Substitutions in an antibody Fv against a bacterial gliding motility-associated protein

The target was a bacterial gliding motility-associated C-terminal domain-containing protein, possibly a single domain of it: MLICRIPEGISPNNDGFNDTFELKGYDVKSLKIYNRYGKLVYSSTNYADNWDGRSNNGDKLPVGTYYYHMIYNENAVKTGWVYVNY

The starting Fv, numbered sequentially along each chain, was: VH: EVQLVESGGGLIQPGGSLRLSCVVSGFTSSYGRESWIRQAPGKGLEWVSVIVVFDITGYADSVKGRFTISRDSSQNTLYLQMNSLRAEDTAVYYCARADEEGHAWGQGTLVTVSS VL: DIQMTQSPSPLSASVGDRVTITCQASQDISDHLNWYQQKPGKAPKLLIHDADTLQAGVPSRFSGSGSGTDFTFTISSLQPEDIATYYCQQDVHITTTFGGGTKVEIK

Modelled complex:
């Protein structure tokens, strides 16, 4: 299985490019997104490559860097950052 | 009230190493963005490094590969390991914490790098 | 990296004057901009965070405004104790940057 590069940014402006945080090549069972202070702002189980920079309440998150924690494949854990710019 | 106290500064020769410490107290959130910022004599403020959730780190280009930020949550202490020091690293080094309630800075510790 | 351009520098004003300092970001930083005061020989002190939110205990003569790329810091009536250098800072990215600073002096 090829390990795809995790995107460093998304641009959720509905132009069909980089509109969601796509984690293709990862079987992501849990995705959590944290703001710059480490506060959880989005979480998903059985992640469907559909996070578009909104909180779980549907509120548009501010432009900036967010931090992810994902559990993928069997029990692998990966953390990193992703930049949101509309 | 959040308080930060830096220590470990001093006089060192070029090429030497120092480890700065910053004891953080009085915070109410388990989250926080913790940083090192420096100020060379007569100059402005320069961000050096940051550590955030999951110990994800960032560095200024001028210090990448030479400086390492870390923290020990059991002792509420932030560290900056400085290796391969250069004269241009001479500065007062501040630690800082930002969370949803606000920002706090330490008083600074002086690092002087000279022959 | 996001570049922060701060003006004016330096600035001289009289007691009671309205003082305005501007900060411009090279790209959209939303409201993720902070203003600091550094008095001679002291560590910087946060005055305003998230563009317009006054830190507790900071006098009401200090204010901030702006969003996106253009930000303003205002002292409504300059006092002698406001002699200091003022810095803006963006913290929207993992790498942060400061403006070059504005030294405020009393005429």
């Amino acid at each position: 299985m090829l390990i795809c590069r995790i995107p460093e940014g998304i641009s959720p402006n509905n132009d069909g490019f980089n509109d969601t945080f796509e984690l293709k090549g990862y079987d992501v069972k849990s995705l959590k997104i944290y703001n710059r202070y480490g506060k959880l702002v989005y979480s998903s189980t059985n992640y469907a490559d559909n996070w578009d920079g909104r909180s779980n309440n549907g509120d548009k998150l501010p432009v900036g860097t967010y931090y992810y924690h994902m559990i993928y494949n069997e029990n692998a854990v990966k953390t990193g950052w992703v930049y949101v710019n509309y | 009230e959040v308080q930060l106290v830096e220590s470990g500064g001093g006089l060192i020769q070029p090429g030497g190493s120092l480890r700065l410490s910053c004891v953080v107290s009085g915070f109410t959130s388990s989250y926080g963005r913790e940083s090192w910022i420096r100020q060379a004599p007569g100059k402005g403020l320069e961000w050096v490094s940051v550590i955030v959730v999951f110990d994800i780190t960032g560095y200024a280009d001028s210090v990448k590969g030479r400086f390492t930020i870390s923290r020990d949550s059991s002792q509420n202490t932030l560290y900056l390991q400085m290796n391969s020091l250069r004269a241009e690293d001479t500065a007062v080094y501040y630690c800082a914490r930002a969370d949803e309630e606000g920002h706090a800075w330490g008083q600074g510790t002086l690092v002087t790098v000279s022959s | 990296d996001i570049q922060m351009t701060q003006s004016p520098s330096p600035l001289s004003a009289s007691v009671g004057d309205r003082v305005t300092i501007t900060c411009q970001a090279s790209q959209d930083i939303s409201d993720h901009l902070n203003w600091y005061q550094q008095k001679p020989g002291k560590a910087p002190k946060l005055l305003i965070h998230d563009a317009d939110t006054l830190q507790a205990g900071v006098p009401s003569r200090f204010s901030g405004s702006g969003s996106g790329t253009d930000f303003t810091f205002t002292i409504s009536s300059l006092q002698p104790e406001d002699i200091a250098t003022y810095y803006c800072q963006q913290d929207v990215h993992i790498t942060t940057t400061f403006g070059g600073g504005t030294k405020v002096e009393i005429k």

All structures and binding outcomes described here were computed, and none came from an experiment.

The first trial changed VH Tyr31 to Asp, Asp99 to Tyr, Glu100 to Phe and His103 to Leu. Tyr31 had rested on target Gly38 and Glu100 on target Tyr37, which the other two only grazed. The variant was a poorer predicted binder than the starting template. It could not be placed reliably on the target, so the cause remained unclear.

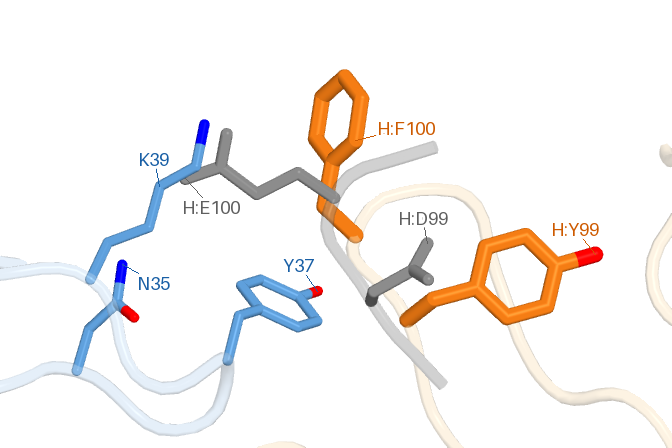
VH Glu100 to Phe and Asp99 to Tyr are shown with old side chains in gray, new ones in orange, and target Asn35, Tyr37 and Lys39 in blue. The close-ups each come from a single predicted structure, whose polar contacts are dashed; the text follows the consensus of the predictions, so the two can differ.

Trial 2 changed VL Ser30, which brushed target Val63, to Arg, and VL Asp50, which formed a salt bridge with target Arg36, to Tyr. The pair was predicted to be damaging. Arg30 hydrogen-bonded to target Asn85, but Tyr50 found no stable partner and VL His32 lost its hydrogen bond to Arg36. Removing a negative charge beside that arginine probably outweighed the gain.

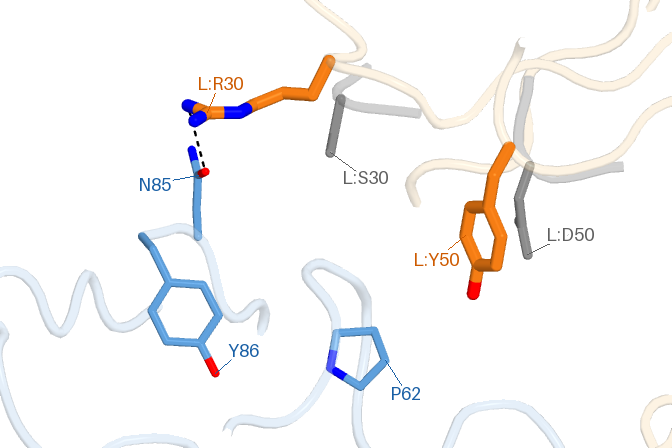
VL Ser30 to Arg and Asp50 to Tyr are shown with target Pro62, Asn85 and Tyr86.

Trial 3 combined VH Glu100 to Phe, at the contact with target Tyr37, with VL Asp91 to Tyr, at a position then lacking a stable contact. This gave a poorer predicted binder. No reliable complex emerged to explain it, although both substitutions traded an acid for a bulky ring.

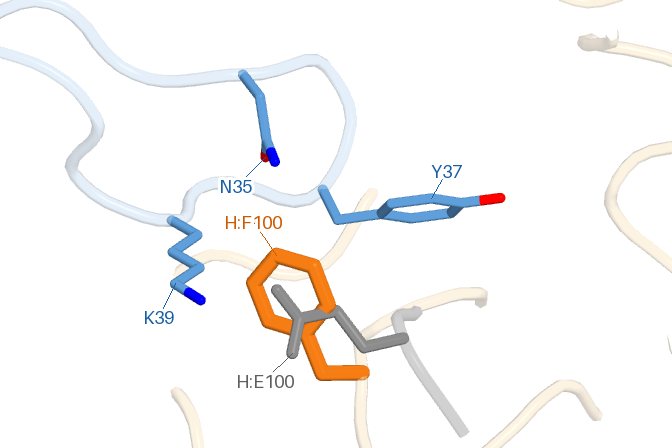
VH Glu100 to Phe is shown with target Asn35, Tyr37 and Lys39.

Trial 4 changed VH Ser29, which had no lasting target contact, to Lys, and VL Ser30, at the edge of target Val63, to Gly. The pair was predicted to be advantageous and entered the template. Neither position gained a contact, but VH Arg33 now lay against target Tyr37 and VL His93 against target Thr65, suggesting an indirect effect on the loops.

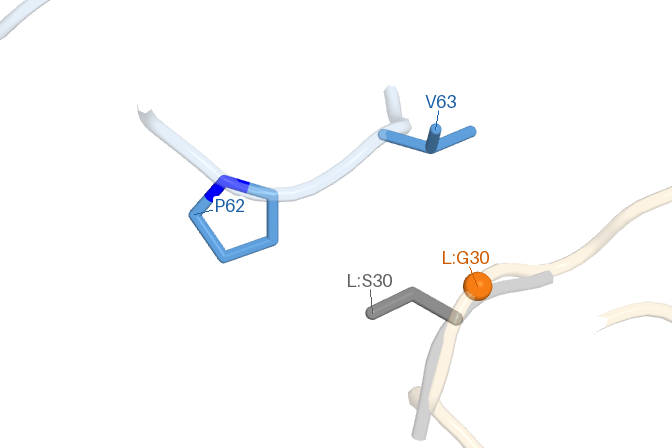
VL Ser30 to Gly is shown with target Pro62 and Val63.

Trial 5 changed VH Tyr31 to Gln and VL Val92 to Met. In the template, Tyr31 covered target Tyr37, Gly38 and Lys39, and Val92 shared a backbone hydrogen bond with target Thr65. The result was a poorer predicted binder. Met92 reached target Tyr83, but Gln31 made only faint contact, and VH Gly32, Arg33 and Glu100 all lost interactions with Tyr37. The Tyr31 ring may have helped seat that target loop.

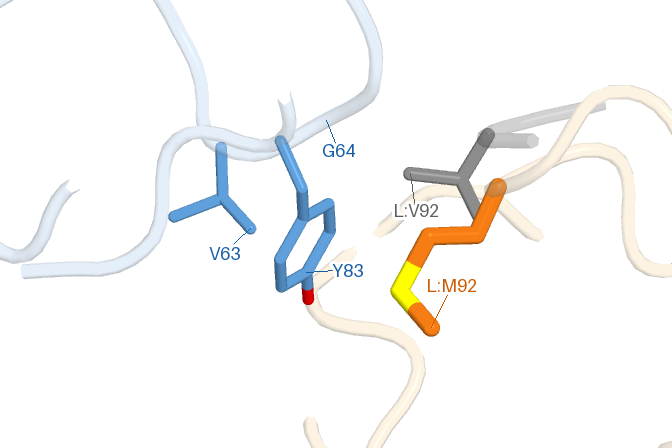
VL Val92 to Met is shown with target Val63, Gly64 and Tyr83.

Trial 6 changed VH Ser30, which had no stable partner, to Asp, and VH His103, which grazed target Tyr37, to Tyr. The variant was a better predicted binder and became the template. Neither new residue engaged the target steadily, while VL His93 shifted from target Thr65 to Tyr83. These contacts did not explain the gain.

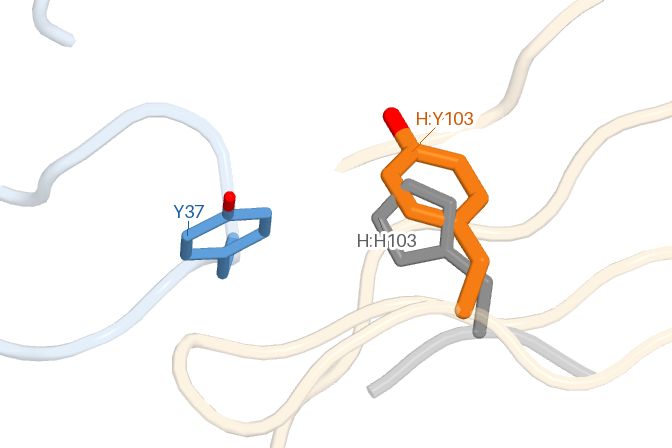
VH His103 to Tyr is shown with target Tyr37.

Trial 7 changed VH Arg33 to Gly and returned the unengaged VH Tyr103 to His. Arg33 had hydrogen-bonded to the backbone of target Arg36 and leaned on target Tyr37. The pair was predicted to be severely damaging. Both new residues merely skimmed Tyr37. Losing the arginine's contacts was a likely cause, though the reversion may have contributed.

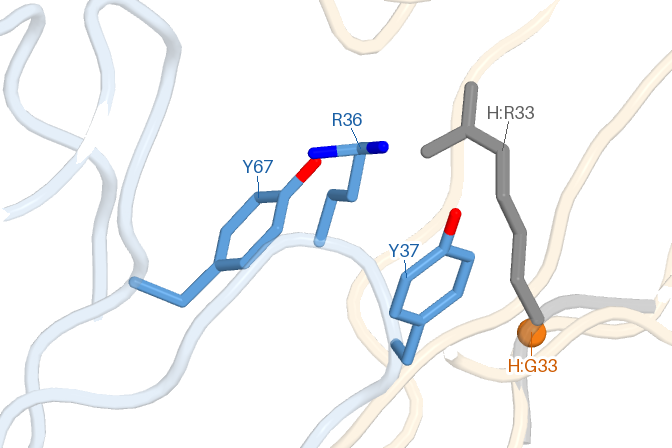
VH Arg33 to Gly is shown with target Arg36, Tyr37 and Tyr67.

Trial 8 changed VH Tyr31, spanning target Tyr37 through Lys39, to Ser, and VL Asp91, by now salt-bridged to target Arg36, to Tyr. A poorer predicted binder resulted. Ser31 reached only Gly38, Tyr91 touched Arg36 without pairing its charge, and VH Arg33 lost its contacts. Either substitution could have loosened the hold on this loop.

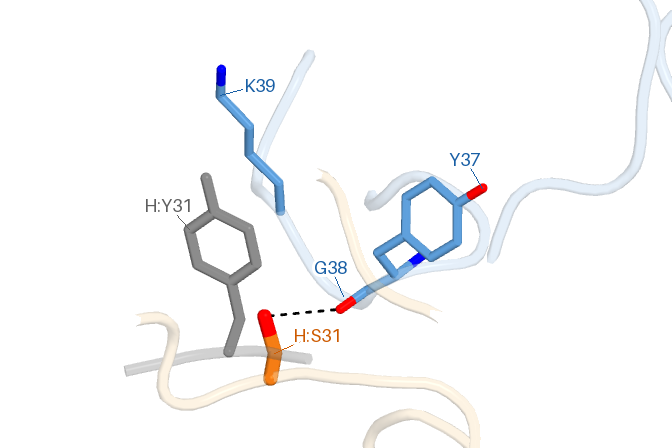
VH Tyr31 to Ser is shown with target Tyr37, Gly38 and Lys39.

Trial 9 changed VH Arg33 to Gly, Val53 to Leu, Phe54 to Tyr and Glu100 to Lys. Arg33 and Glu100 had both touched target Tyr37, with Glu100 also salt-bridged to target Lys39, while Val53 and Phe54 lay around target Tyr34. The variant was a much poorer predicted binder. Tyr54 added a hydrogen bond to Tyr34, but the salt bridge vanished, as did the contacts of VH positions 31 and 33. Disruption around Tyr37 probably dominated.

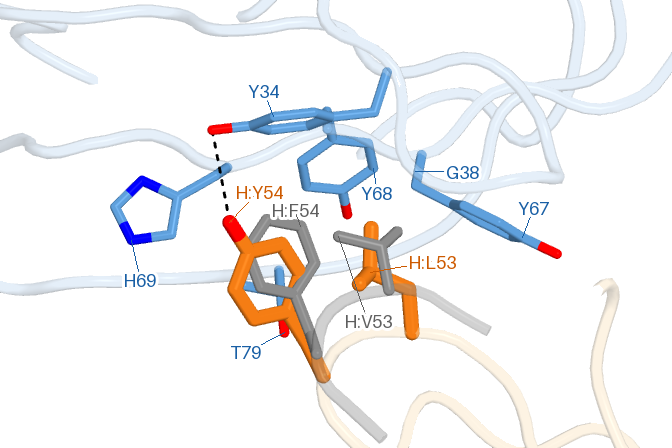
VH Phe54 to Tyr and Val53 to Leu are shown with target Tyr34, Gly38, Tyr67, His69 and Thr79.

Trial 10 changed VH Ala98 to Tyr and Glu100 to Val. Both had bordered target Tyr37, and Glu100 had paired with target Lys39. The combination was predicted to be highly damaging, and no dependable binding mode was found. Crowding at position 98 and loss of the acid were plausible causes that could not be separated.

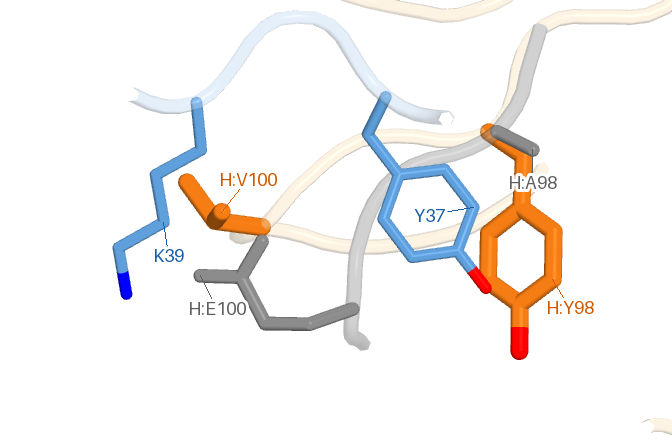
VH Glu100 to Val and Ala98 to Tyr are overlaid on the template pose with target Tyr37 and Lys39.

Trial 11 changed VH Phe54 to Gly, VH Glu101 to Asp, VL Gly30 to Arg and VL Thr96 to Gln. Phe54 had contacted target Tyr34, His69 and Thr79, Gly30 had brushed target Val63, and the others had no stable partners. The variant was a better predicted binder and became the template. The pose shifted, leaving Gly54 unengaged while VH Ile56 reached Tyr34 and Arg30 settled on target Tyr83. VH Arg33 moved its hydrogen bond to the backbone of target Tyr37, although it neared the like charge of target Arg36. The new seating may have repaid the loss of the phenyl ring, but no single substitution could be credited.

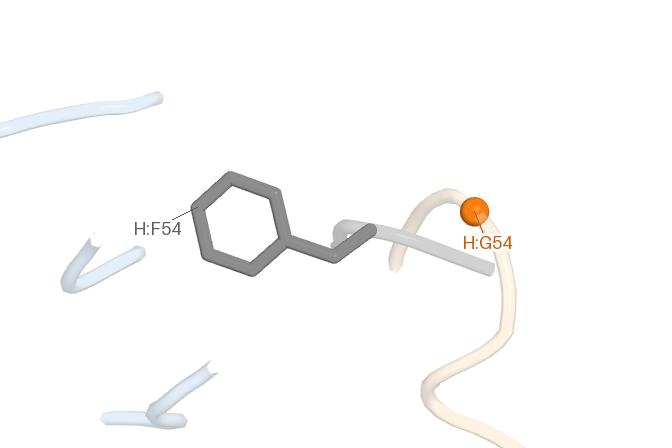
VH Phe54 to Gly is shown with the earlier binder overlaid on the new pose and no target residue near enough to draw.

Trial 12 changed VH Gly32, whose backbone bonded to target Tyr37, to Tyr, and VH Val53, which sat on target Tyr34 and Gly38, to Lys. The pair was predicted to be strongly damaging. The backbone bond survived, but Lys53 left Tyr34, and hydrogen bonds to target Asn35 and Thr65 were lost elsewhere. Added bulk or charge may have disturbed a close fit.

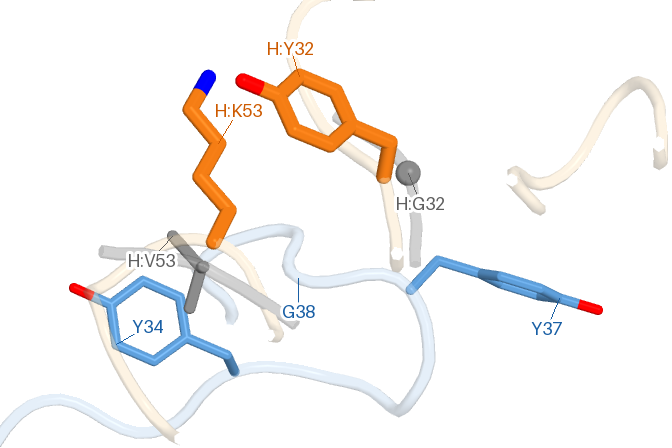
VH Val53 to Lys and Gly32 to Tyr are shown with target Tyr34, Tyr37 and Gly38.

Trial 13 changed VH Val53 to His, Asp55 to Gln, Ala98 to Val and Glu100 to Phe. Val53 had touched target Tyr34 and Gly38, and Asp55 had skimmed target His69, Val77 and Thr79. The other two had adjoined target Tyr37, with Glu100 also hydrogen-bonded to target Asn35. This was a far poorer predicted binder. Like the earlier Phe100 variants, it gave no trustworthy complex, which cast suspicion on that substitution without isolating it.

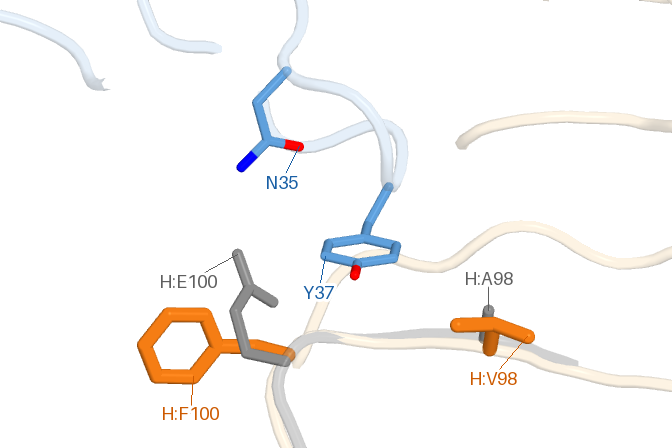
VH Glu100 to Phe and Ala98 to Val are overlaid on the template pose with target Asn35 and Tyr37.

Trial 14 changed VH Val53 to Met, VH Asp99 to Gln, VL His32 to Val and VL Ile94 to Leu. Val53 had lain on target Tyr34 and Gly38, His32 had hydrogen-bonded to target Tyr83, and the others had made only glancing contacts. The set was predicted to be severely damaging. In a shifted pose, Met53 spread onto target Tyr67, Tyr68, His69 and Thr79, but Val32 left Tyr83 for target Arg36, and VH Tyr31 and Gly32 released target Tyr37. Broader packing apparently could not replace those interactions.

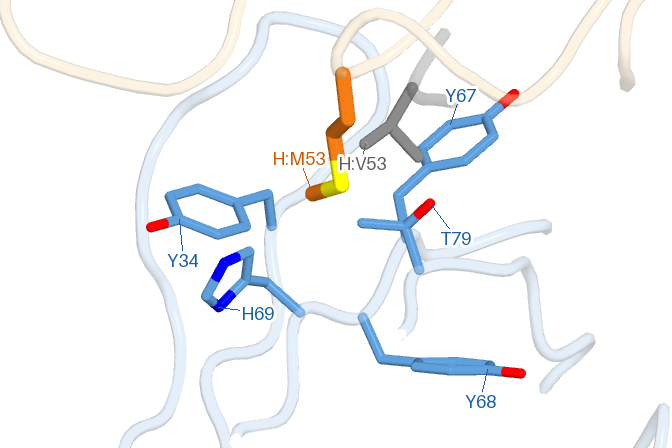
VH Val53 to Met is shown with target Tyr34, Tyr67, Tyr68, His69 and Thr79.

Trial 15 changed VL Arg30, which rested on target Tyr83, to Ser, and VL His93 to Gly. His93 had hydrogen-bonded to target Thr65 and Tyr67 and lain against target Trp81. The variant was a much poorer predicted binder. Ser30 kept contact with Tyr83 and hydrogen-bonded to it in place of VL His32, whereas Gly93 scarcely reached the target. The missing His93 ring was therefore the likelier cause.

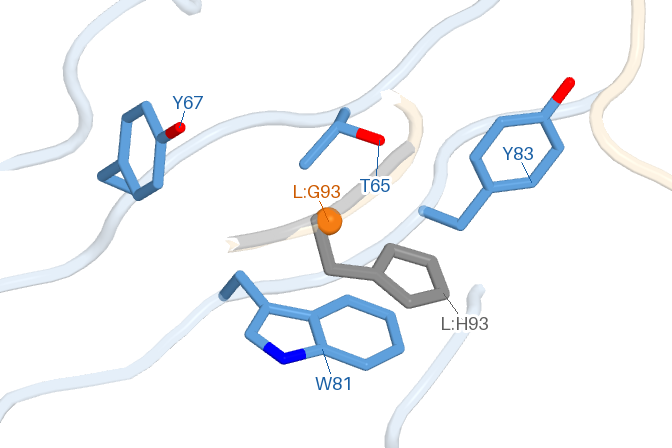
VL His93 to Gly is shown with target Thr65, Tyr67, Trp81 and Tyr83.

Trial 16 changed VH Tyr31 to Phe, Val53 to Asn and Asp99 to Glu, along with VL Ile94 to Val. Tyr31 had covered target Tyr37 through Lys39, Val53 had met target Tyr34 and Gly38, and the others were marginal. The set was predicted to be highly damaging. Phe31 preserved the ring contacts, but Asn53 lost Gly38 and VH Arg33 disengaged from Tyr37. Since every variant replacing Val53 fared much worse, valine's compact, branched shape may have mattered, although it was never changed alone.

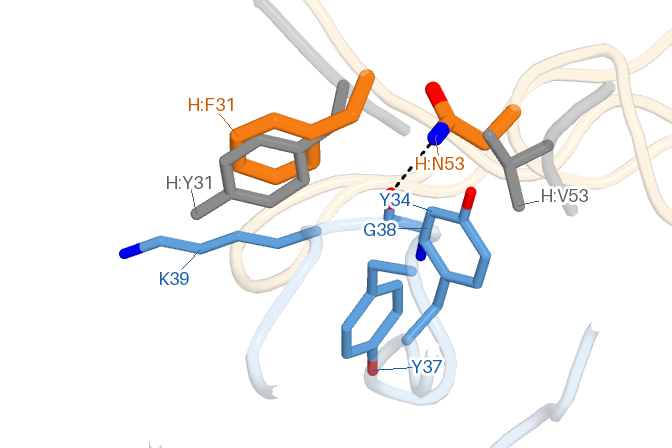
VH Tyr31 to Phe and Val53 to Asn are shown with target Tyr34, Tyr37, Gly38 and Lys39.

The best design was the template from trial 11, a far better predicted binder than the start. It carried VH Lys29, Asp30, Gly54, Asp101 and Tyr103, with VL Arg30 and Gln96: VH: EVQLVESGGGLIQPGGSLRLSCVVSGFTKDYGRESWIRQAPGKGLEWVSVIVVGDITGYADSVKGRFTISRDSSQNTLYLQMNSLRAEDTAVYYCARADEDGYAWGQGTLVTVSS VL: DIQMTQSPSPLSASVGDRVTITCQASQDIRDHLNWYQQKPGKAPKLLIHDADTLQAGVPSRFSGSGSGTDFTFTISSLQPEDIATYYCQQDVHITQTFGGGTKVEIK

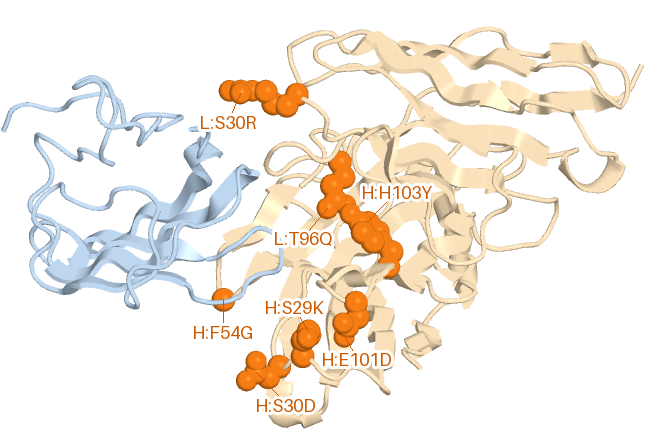
The final complex is shown with the target in pale blue, the binder in pale orange and side chains that differ from the start as orange spheres.

Overall, the predictions favored a binder that enclosed the target loop from Asn35 to Lys39. This involved an aromatic ring at VH 31, backbone hydrogen bonds from VH Gly32 and Arg33, a small side chain at VH 98 and glutamate at VH 100, with aspartates at VL 50 and 91 pairing with target Arg36. On the target strands, they favored aliphatic VH Val52, Val53 and Ile56 against target Tyr34 and Tyr67, the VL Val92 backbone at target Thr65, VL His93 at target Thr65, Tyr67 and Trp81, and VL Arg30 and His32 at target Tyr83. A ring at VH 54 was dispensable in the final combination.

The predictions disfavored variants that removed those acids, shortened VH Tyr31, VH Arg33 or VL His93, enlarged VH Gly32 or Ala98, or replaced VH Val53, even when new contacts appeared elsewhere. Because substitutions always came in groups, each positional preference remained an inference.